Side-chain recognition between a minibinder and a DUF1579 family protein

The target is a DUF1579 family protein from Cytophagales.

Target sequence: MATENTQPTTAHKLMGTLEGRWRTQGQTVATKDAPSIKIEGTDTYEWLPGGFFMIHRVDVRMGTDDAKTLEVIGYDVATNTYLTTFFDNLGNTGSYRATVHGDVWTFQGAADRATLTISDRGNAMRAHWERTDDGVHWQDWMQISLTRL

Starting binder sequence: MNPFRKLASVEKEGYFVELQASPSQPGKMVLEIVDKETGEVYFLYLNKNNDEELKEIYEELKRMYEEGKSKEEIAEFIAENFDVLMEALRKQYQ

Structure prediction before any mutation:
């Protein structure tokens, strides 16, 4: 049976938990070869008209470098997962596949993953980013707090 | 932060399987494998696996990509080797 996407579903509406403007604060995890780098700025999530896609903009500074990303978040009915596509200020593009269980979103890519935990009745989020070269050994990368503005 | 280019995909036995390659890290190729029933997402790391059967599949996929084979040709090859790929996935995550 073909899906026509004539109305947003519960899965689409769950993205609404993210909607809004957020103050972003965090840092990278220090390693043997690199110090912790401070992360500060904003994240915004805005519905694309229609209710099927969330537009996510990252506007942060990582140390002295700007990090600006446009990410489109949608729901992929073929896999019953969320699928994102991002574009950044360095010319990179990529995707994450995501699921949500309760207040926890998990974004999985080939080389990294993020666990985003929503708290404070929807007014705070924390993101824990990890990296991998093999899918088995994961290294902490970034710890990020977001508070609703 | 580590972009991957989507090369080909196929659905088989309730899984979505997609070949992806890193444009910036030569030779790094993965299969994204999604269990469509549960939504569980896995990545099979082709360039770092010690399994001899998987190593042969990886080298063929790399060659097919370098030769410009169609998405359909690559997808068919993935489907033909599905059982080997799933066994390798199980070994990677045990």
């Amino acid at each position: 049976m073909a899906t026509e996407n004539t109305q947003p579903t519960t899965a689409h509406k769950l993205m609404g938990t993210l909607e809004g403007r957020w103050r972003t604060q965090g840092q990278t995890v220090a390693t043997k070869d690199a110090p912790s780098i401070k992360i500060e700025g904003t994240d915004t999530y805005e519905w694309l008209p229609g209710g099927f896609f969330m537009i996510h903009r990252v506007d942060v500074r990582m140390g002295t470098d700007d990090a600006k990303t446009l990410e489109v978040i949608g729901y992929d009915v073929a896999t019953n997962t969320y699928l994102t596509t991002f574009f950044d200020n360095l010319g990179n593009t990529g995707s994450y596949r995501a699921t949500v269980h309760g207040d926890v979103w998990t974004f999985q890519g080939a080389a990294d993953r993020a666990t985003l935990t929503i708290s404070d009745r929807g007014n705070a989020m924390r993101a824990h980013w990890e990296r991998t070269d093999d899918g088995v050994h994961w290294q902490d990368w970034m710890q990020i707090s977001l508070t609703r503005l | 932060m580590n972009p991957f280019r989507k090369l080909a995909s196929v659905e088989k036995e309730g899984y979505f399987v997609e070949l992806q390659a890193s444009p910036s890290q030569p030779g790094k190729m993965v299969l994204e494998i999604v269990d469509k029933e549960t939504g569980e997402v896995y990545f099979l790391y082709l360039n770092k696996n010690n399994d001899e059967e998987l190593k042969e599949i990886y080298e063929e996929l790399k060659r097919m990509y370098e030769e410009g084979k169609s998405k359909e040709e690559i997808a068919e090859f993935i489907a033909e080797n599905f059982d080997v790929l799933m066994e390798a996935l199980r070994k990677q995550y045990q």

All structures and outcomes here are computed predictions, and none is a laboratory measurement.

Variant 1. The starting design is the first template, and Y45H alters its fourth strand. The tyrosine hydrogen-bonds to the backbone of target A110 and rests against target D134 and G135. The variant ranks worse. No reliable bound arrangement emerges, so the contacts cannot say why.

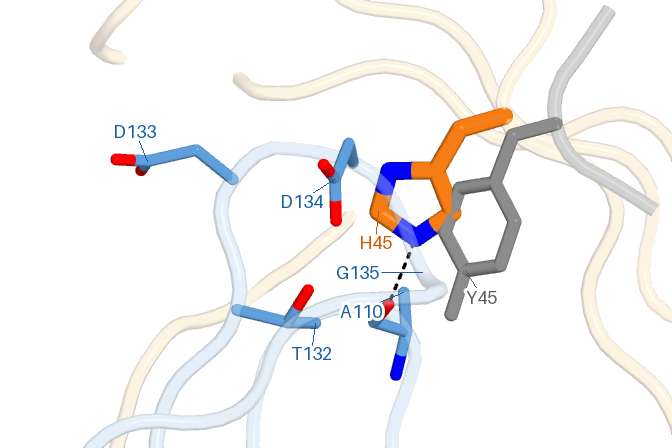
Y45H beside target A110, D134 and G135, with the old side chain in gray, the new one in orange and target residues in blue. In every panel, a dashed line is a polar contact in that particular model; the text goes by what most predictions agree on, which may be fewer bonds.

Variant 2. D51E lengthens an acidic side chain in a binder loop that has no lasting contact with the target. The ranking is essentially unchanged, and the template stays. Glutamate finds no partner either, as expected of a conservative change outside the interface.

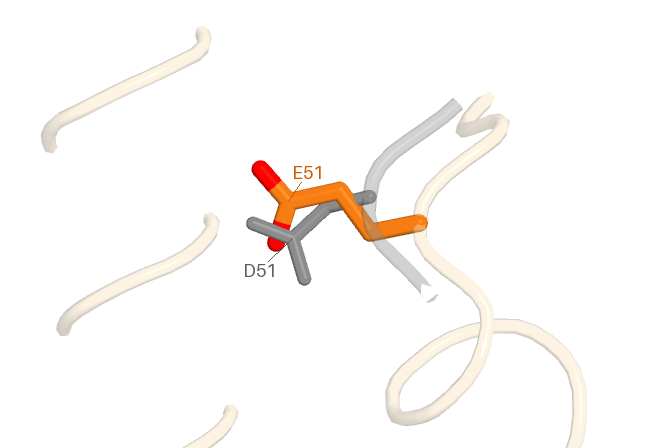
D51E, with no target residue near enough to be drawn.

Variant 3. K48S shortens a binder loop lysine that lies against target D133. This design comes out behind in the prediction. Serine only grazes D133, and the lost reach and positive charge may matter beside this acidic loop, at least in the present template.

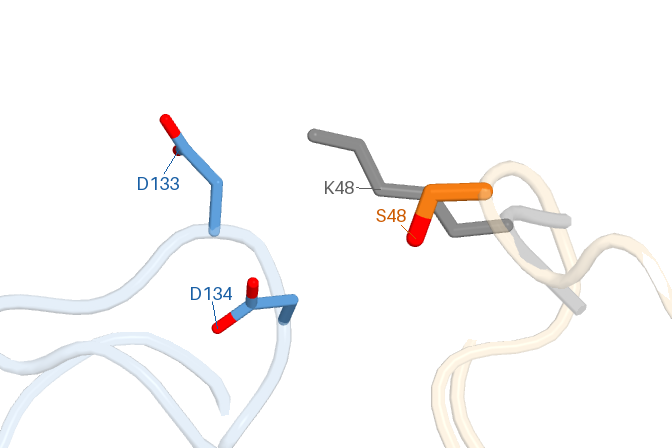
K48S near target D133 and D134.

Variant 4. K48Y replaces the same lysine, next to target D133, with an aromatic residue. The result is level with the template, which is retained. Tyrosine lies across target D133 and D134, suggesting that added contact surface can make up for the missing charge.

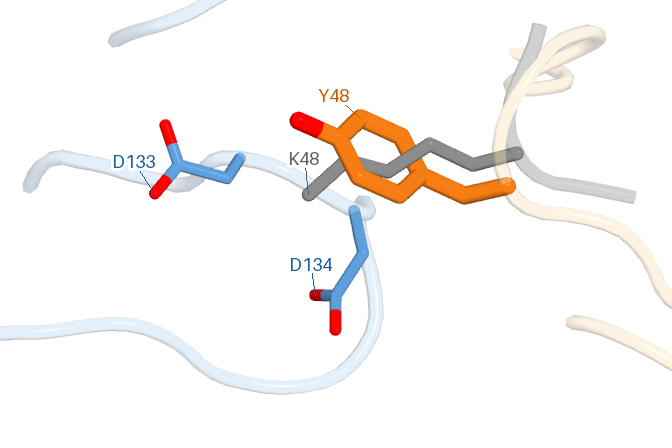
K48Y near target D133 and D134.

Variant 5. K6N, F43Y and K48R are made together. In the template, binder K6 hydrogen-bonds to target S95, binder F43 covers target Q108, G109 and A110, and binder K48 meets target D133. The combination ranks far worse. The binder can no longer be placed with confidence, and the damage cannot be assigned to any one mutation.

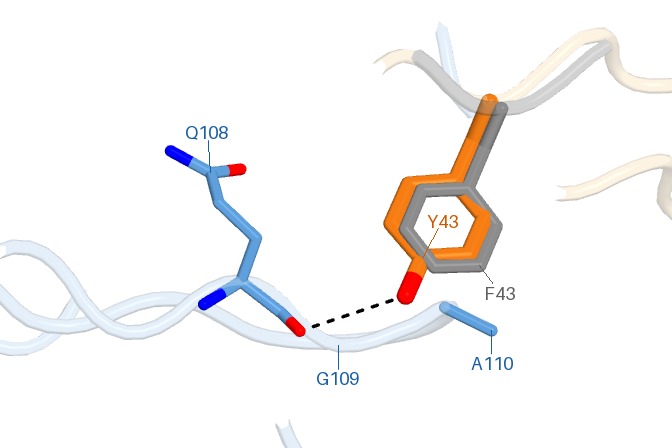
F43Y beside target Q108, G109 and A110.

Variant 6. V41I adds a carbon to a valine on the binder's fourth strand that leans on target R97. The variant comes out ahead and becomes the template. Isoleucine keeps that contact and also reaches target T81, while binder K36 gains a hydrogen bond to the backbone of target A78. The larger side chain probably fills spare room while preserving the beta branching that suits a strand.

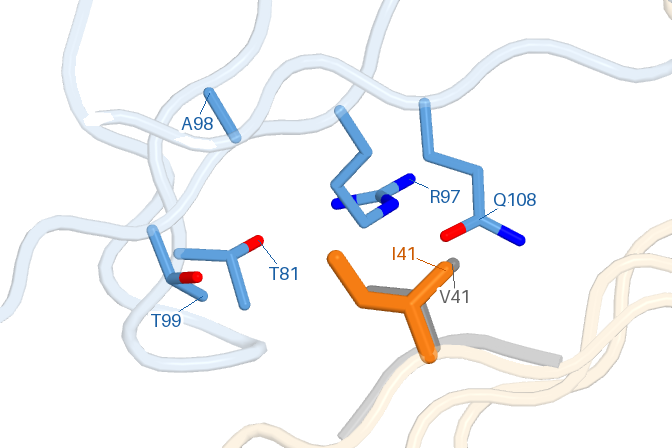
V41I among target T81, R97, A98, T99 and Q108.

Variant 7. E32M removes the charge from a third-strand glutamate of the binder, which lies along target R97 and forms a salt bridge with it. The prediction puts this variant far behind. It yields no dependable pose, which suggests that this template relies on the charge pair to locate the binder.

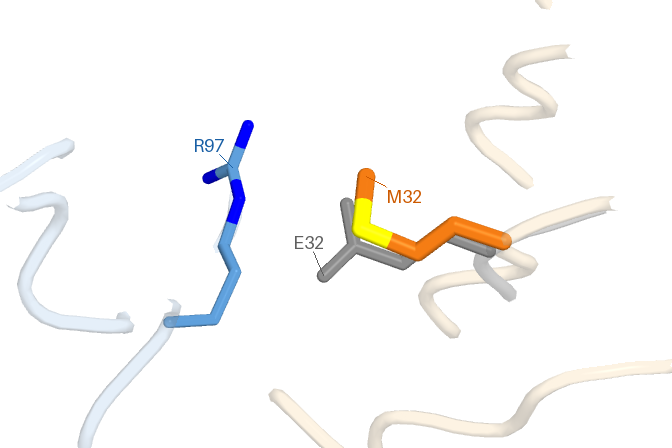
E32M beside target R97.

Variant 8. F4S puts a small polar residue in the binder's N-terminal loop, where phenylalanine sits against target A110. It ranks worse. Serine merely brushes target T93 and G94, binder P3 moves from target N92 to T93, and binder K6 loses its hydrogen bond to target S95, although binder I41 picks up target A98. The ring seems to hold the loop in register.

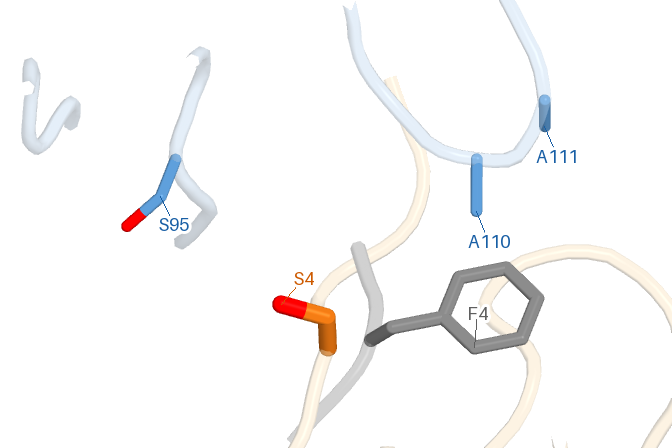
F4S with target S95, A110 and A111.

Variant 9. K36Q changes a binder loop lysine that hydrogen-bonds to the backbone of target A78. The prediction scarcely separates the two designs, so lysine stays. Glutamine keeps the bond and adds one from its own backbone to target N80. A neutral donor apparently serves as well as a charged one.

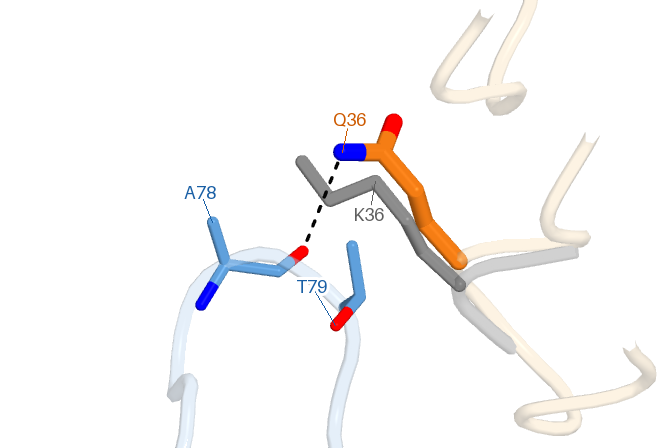
K36Q near target A78 and T79.

Variant 10. F43Y, now alone, adds a hydroxyl to the binder ring that covers target Q108, G109 and A110. The variant falls behind the template. Tyrosine retains this packing and hydrogen-bonds to the backbone of Q108, but binder K36 loses its bond to target A78. Accommodating the hydroxyl may cost more than the new bond returns.

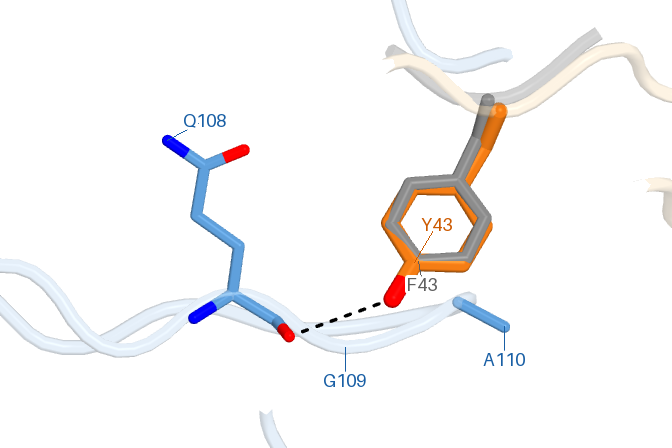
F43Y against target Q108, G109 and A110.

Variant 11. N2S, F43V and Y45H all change binder residues facing one stretch of the target. The asparagine touches target A111, the phenylalanine spans Q108 to A110, and the tyrosine bonds to the A110 backbone while resting on D134 and G135. The set ranks better, and all three mutations are carried forward. Serine makes a backbone hydrogen bond to target D112, valine keeps only Q108, and histidine preserves the tyrosine's contacts while adding A111. Binder F4, K36 and I41 gain target A111, T79 and A98 respectively, though K36 gives up its bond to target A78. Smaller side chains may let the surfaces settle closer. Because Y45H alone ranks worse in the starting design, its effect appears to depend on its neighbors.

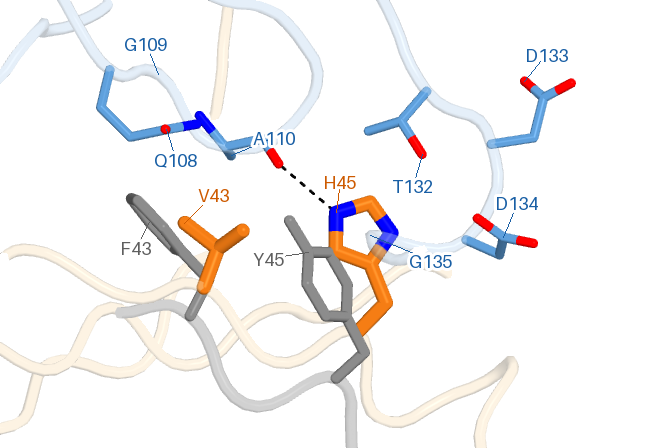
Y45H and F43V with target Q108 to A110 and T132 to G135.

Variant 12. E32M, K48S and L89V are combined. Binder E32 pairs with target R97, binder K48 now rests on target D134, and L89, in the binder's second helix, has no stable partner on the target. This variant comes out ahead and is the new template. Methionine stretches over target R97, Q108 and G109, serine skims target D133 and D134, and valine remains out of contact. Binder K36 gains a backbone hydrogen bond to target N80, while binder K28 loses its salt bridge to target D133 and binder V34 eases off R97. E32M and K48S each rank worse alone in earlier templates. One possible explanation is that F43V has opened room for methionine over Q108 and G109, but no variant isolates this effect.

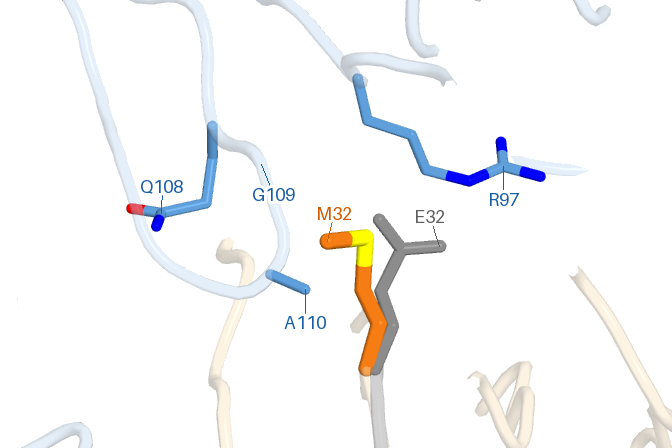
E32M with target R97, Q108, G109 and A110.

Variant 13. E11F, Q20Y and V34F place aromatic rings on the binder's first three strands. The glutamate has no persistent contact, the glutamine just reaches target A110, and the valine lightly touches target T79, T81 and R97. The design ranks far worse. Binder F11 lies on target A78 and T79, binder Y20 grazes target S95, and binder F34 meets R97. That arginine loses binder F16, pairs with binder E18 and sits near the like charge of binder K6, while the bond from binder S2 to target D112 disappears. Together the rings probably disturb the fit around R97.

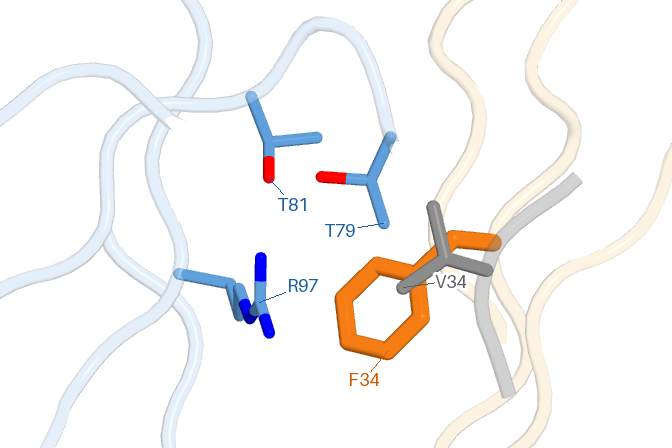
V34F beside target T79, T81 and R97.

Variant 14. F4V, K6L and Q20R replace the binder's ring on target A110 and A111, its hydrogen-bond donor to target S95, and a glutamine at the fringe of A110. The variant lands far behind. The pose shifts, leaving valine and leucine without lasting contacts, and the new arginine bonds to the S95 backbone close to the positive charge of target R97. Binder E18 and S48 gain contacts, but binder S2, P3 and K36 lose theirs to target D112, N92 and N80. Lost loop packing and charge repulsion may both contribute.

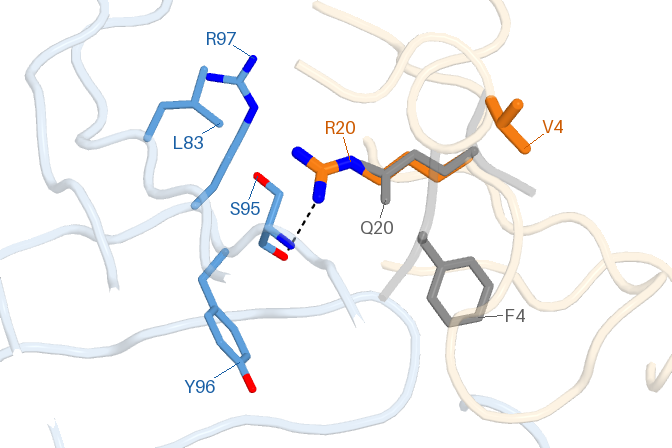
F4V and Q20R near target L83, S95, Y96 and R97, with the old binder laid onto the new pose.

Variant 15. F16Y adds a hydroxyl to a ring on the binder's second strand that rests on target T79 and R97. The ranking holds about steady, and the mutation is not adopted. Tyrosine keeps both contacts, and binder E18 forms a salt bridge with R97 to no evident advantage. The shared ring is probably what matters.

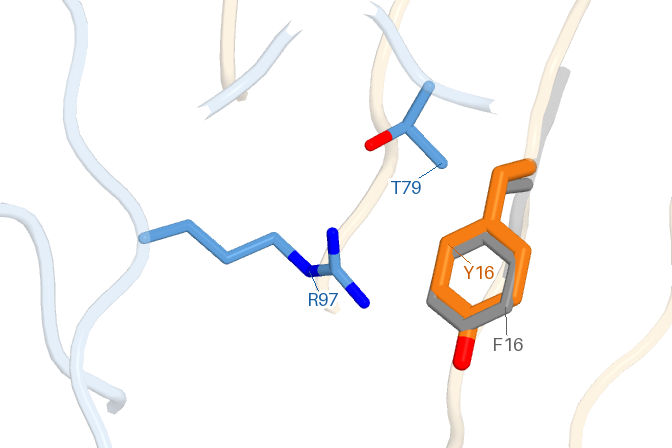
F16Y against target T79 and R97.

Variant 16. F4I exchanges the binder's ring on target A110 and A111 for a branched aliphatic group. The variant ranks worse. Isoleucine keeps A110 and makes a main-chain hydrogen bond with the backbone of target T93, but no longer covers A111. Hydrophobicity alone seems insufficient here without the breadth of the ring.

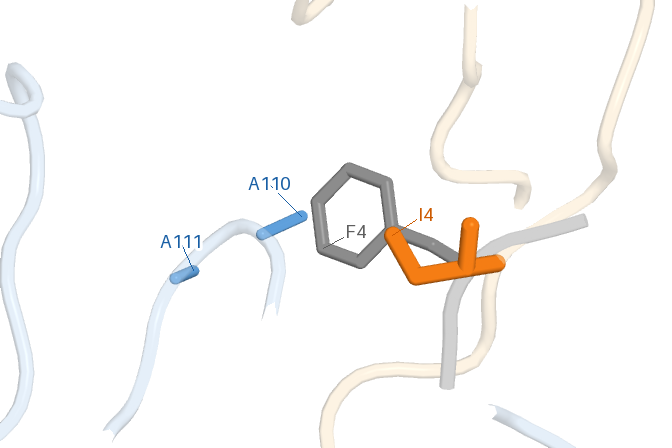
F4I beside target A110 and A111.

Variant 17. F4M, I41L and V43L reshape three nonpolar binder residues. The phenylalanine contacts target A110 and A111, the isoleucine target T81, R97 and Q108, and the valine Q108. The template's side chains are preferred, and the variant comes out behind. Methionine lacks the A111 contact, binder L41 misses T81, and binder L43 turns to target A110 and W138. Binder H45 also loses A111, and binder K28 loses a hydrogen bond to the target D133 backbone. Shape is the likely cause, although the share of each mutation is unknown.

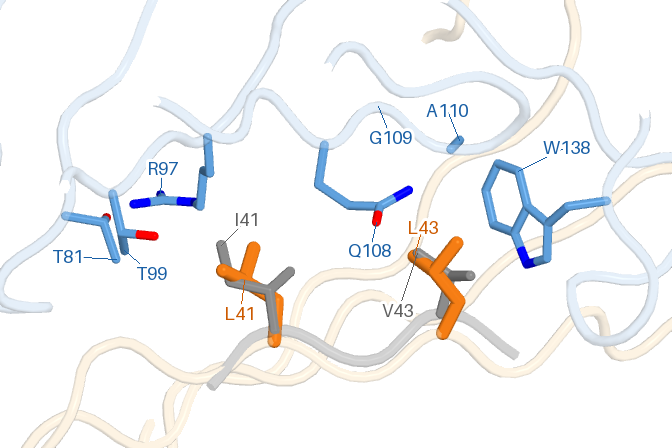
I41L and V43L among target T81, R97, Q108, A110 and W138.

Variant 18. S2I puts a branched nonpolar side chain on the binder residue whose backbone hydrogen-bonds to target D112. It ranks better and is kept. The bond survives, and isoleucine nestles against target A111, D112 and W141. Elsewhere, binder K28 trades its hydrogen bond to the backbone of target D133 for a salt bridge, and binder M32 leaves target R97. Covering nonpolar surface beside the tryptophan plausibly explains the gain.

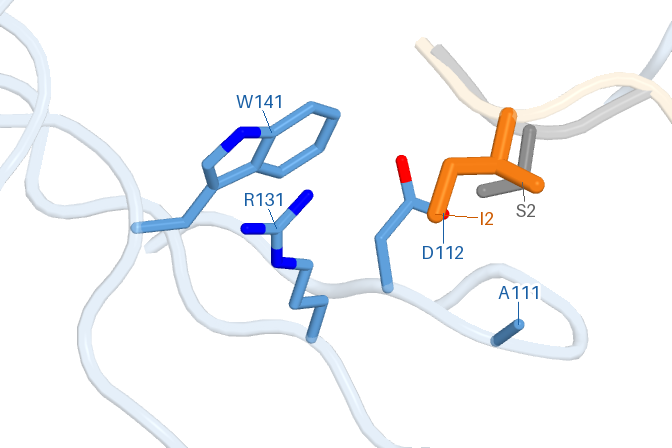
S2I with target A111, D112, R131 and W141.

Variant 18 is the best design overall. It ranks far better than the start and has a confidently predicted interface. Its net mutations are N2I, E32M, V41I, F43V, Y45H, K48S and L89V.

Final binder sequence: MIPFRKLASVEKEGYFVELQASPSQPGKMVLMIVDKETGEIYVLHLNSNNDEELKEIYEELKRMYEEGKSKEEIAEFIAENFDVLMEAVRKQYQ

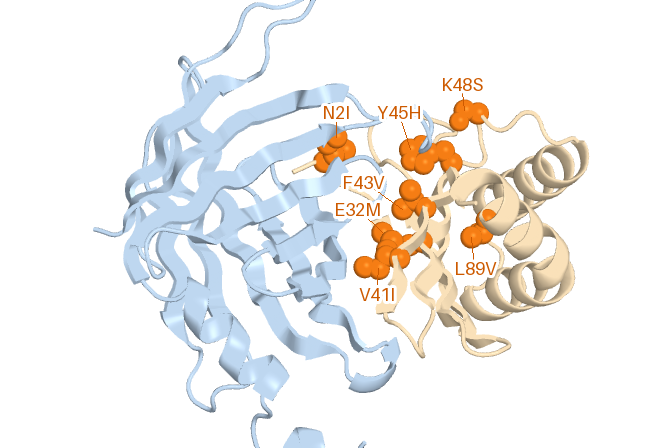
The final complex, with the target in pale blue, the binder in pale orange and side chains that differ from the start as orange spheres.

Against this target, the predictions favor closely fitted, largely nonpolar packing from the binder's N-terminal loop and strands. In the loop, they favor isoleucine at position 2 against target W141 and phenylalanine at position 4 over target A110 and A111. Binder M1, never varied, extends this patch to target F86, Y96 and W129. On the strands, they favor isoleucine at position 41 between target T81 and R97, and accept either phenylalanine or tyrosine at 16. A donor such as lysine or glutamine suits loop position 36.

Along target Q108 to A111, the predictions favor binder M32, a compact V43 and a hydrogen-bonding H45, though only as parts of combined changes. While the larger F43 and Y45 are present, glutamate is strongly preferred to methionine at 32. Likewise, serine at 48 is accepted only in combination.

The predictions disfavor replacing the ring at binder position 4 or adding a hydroxyl to the ring at 43. Combinations that bring extra aromatic bulk or positive charge near target R97 fare especially poorly. A new hydrogen bond or salt bridge does not by itself signal stronger predicted binding, so each is best judged together with the packing around it.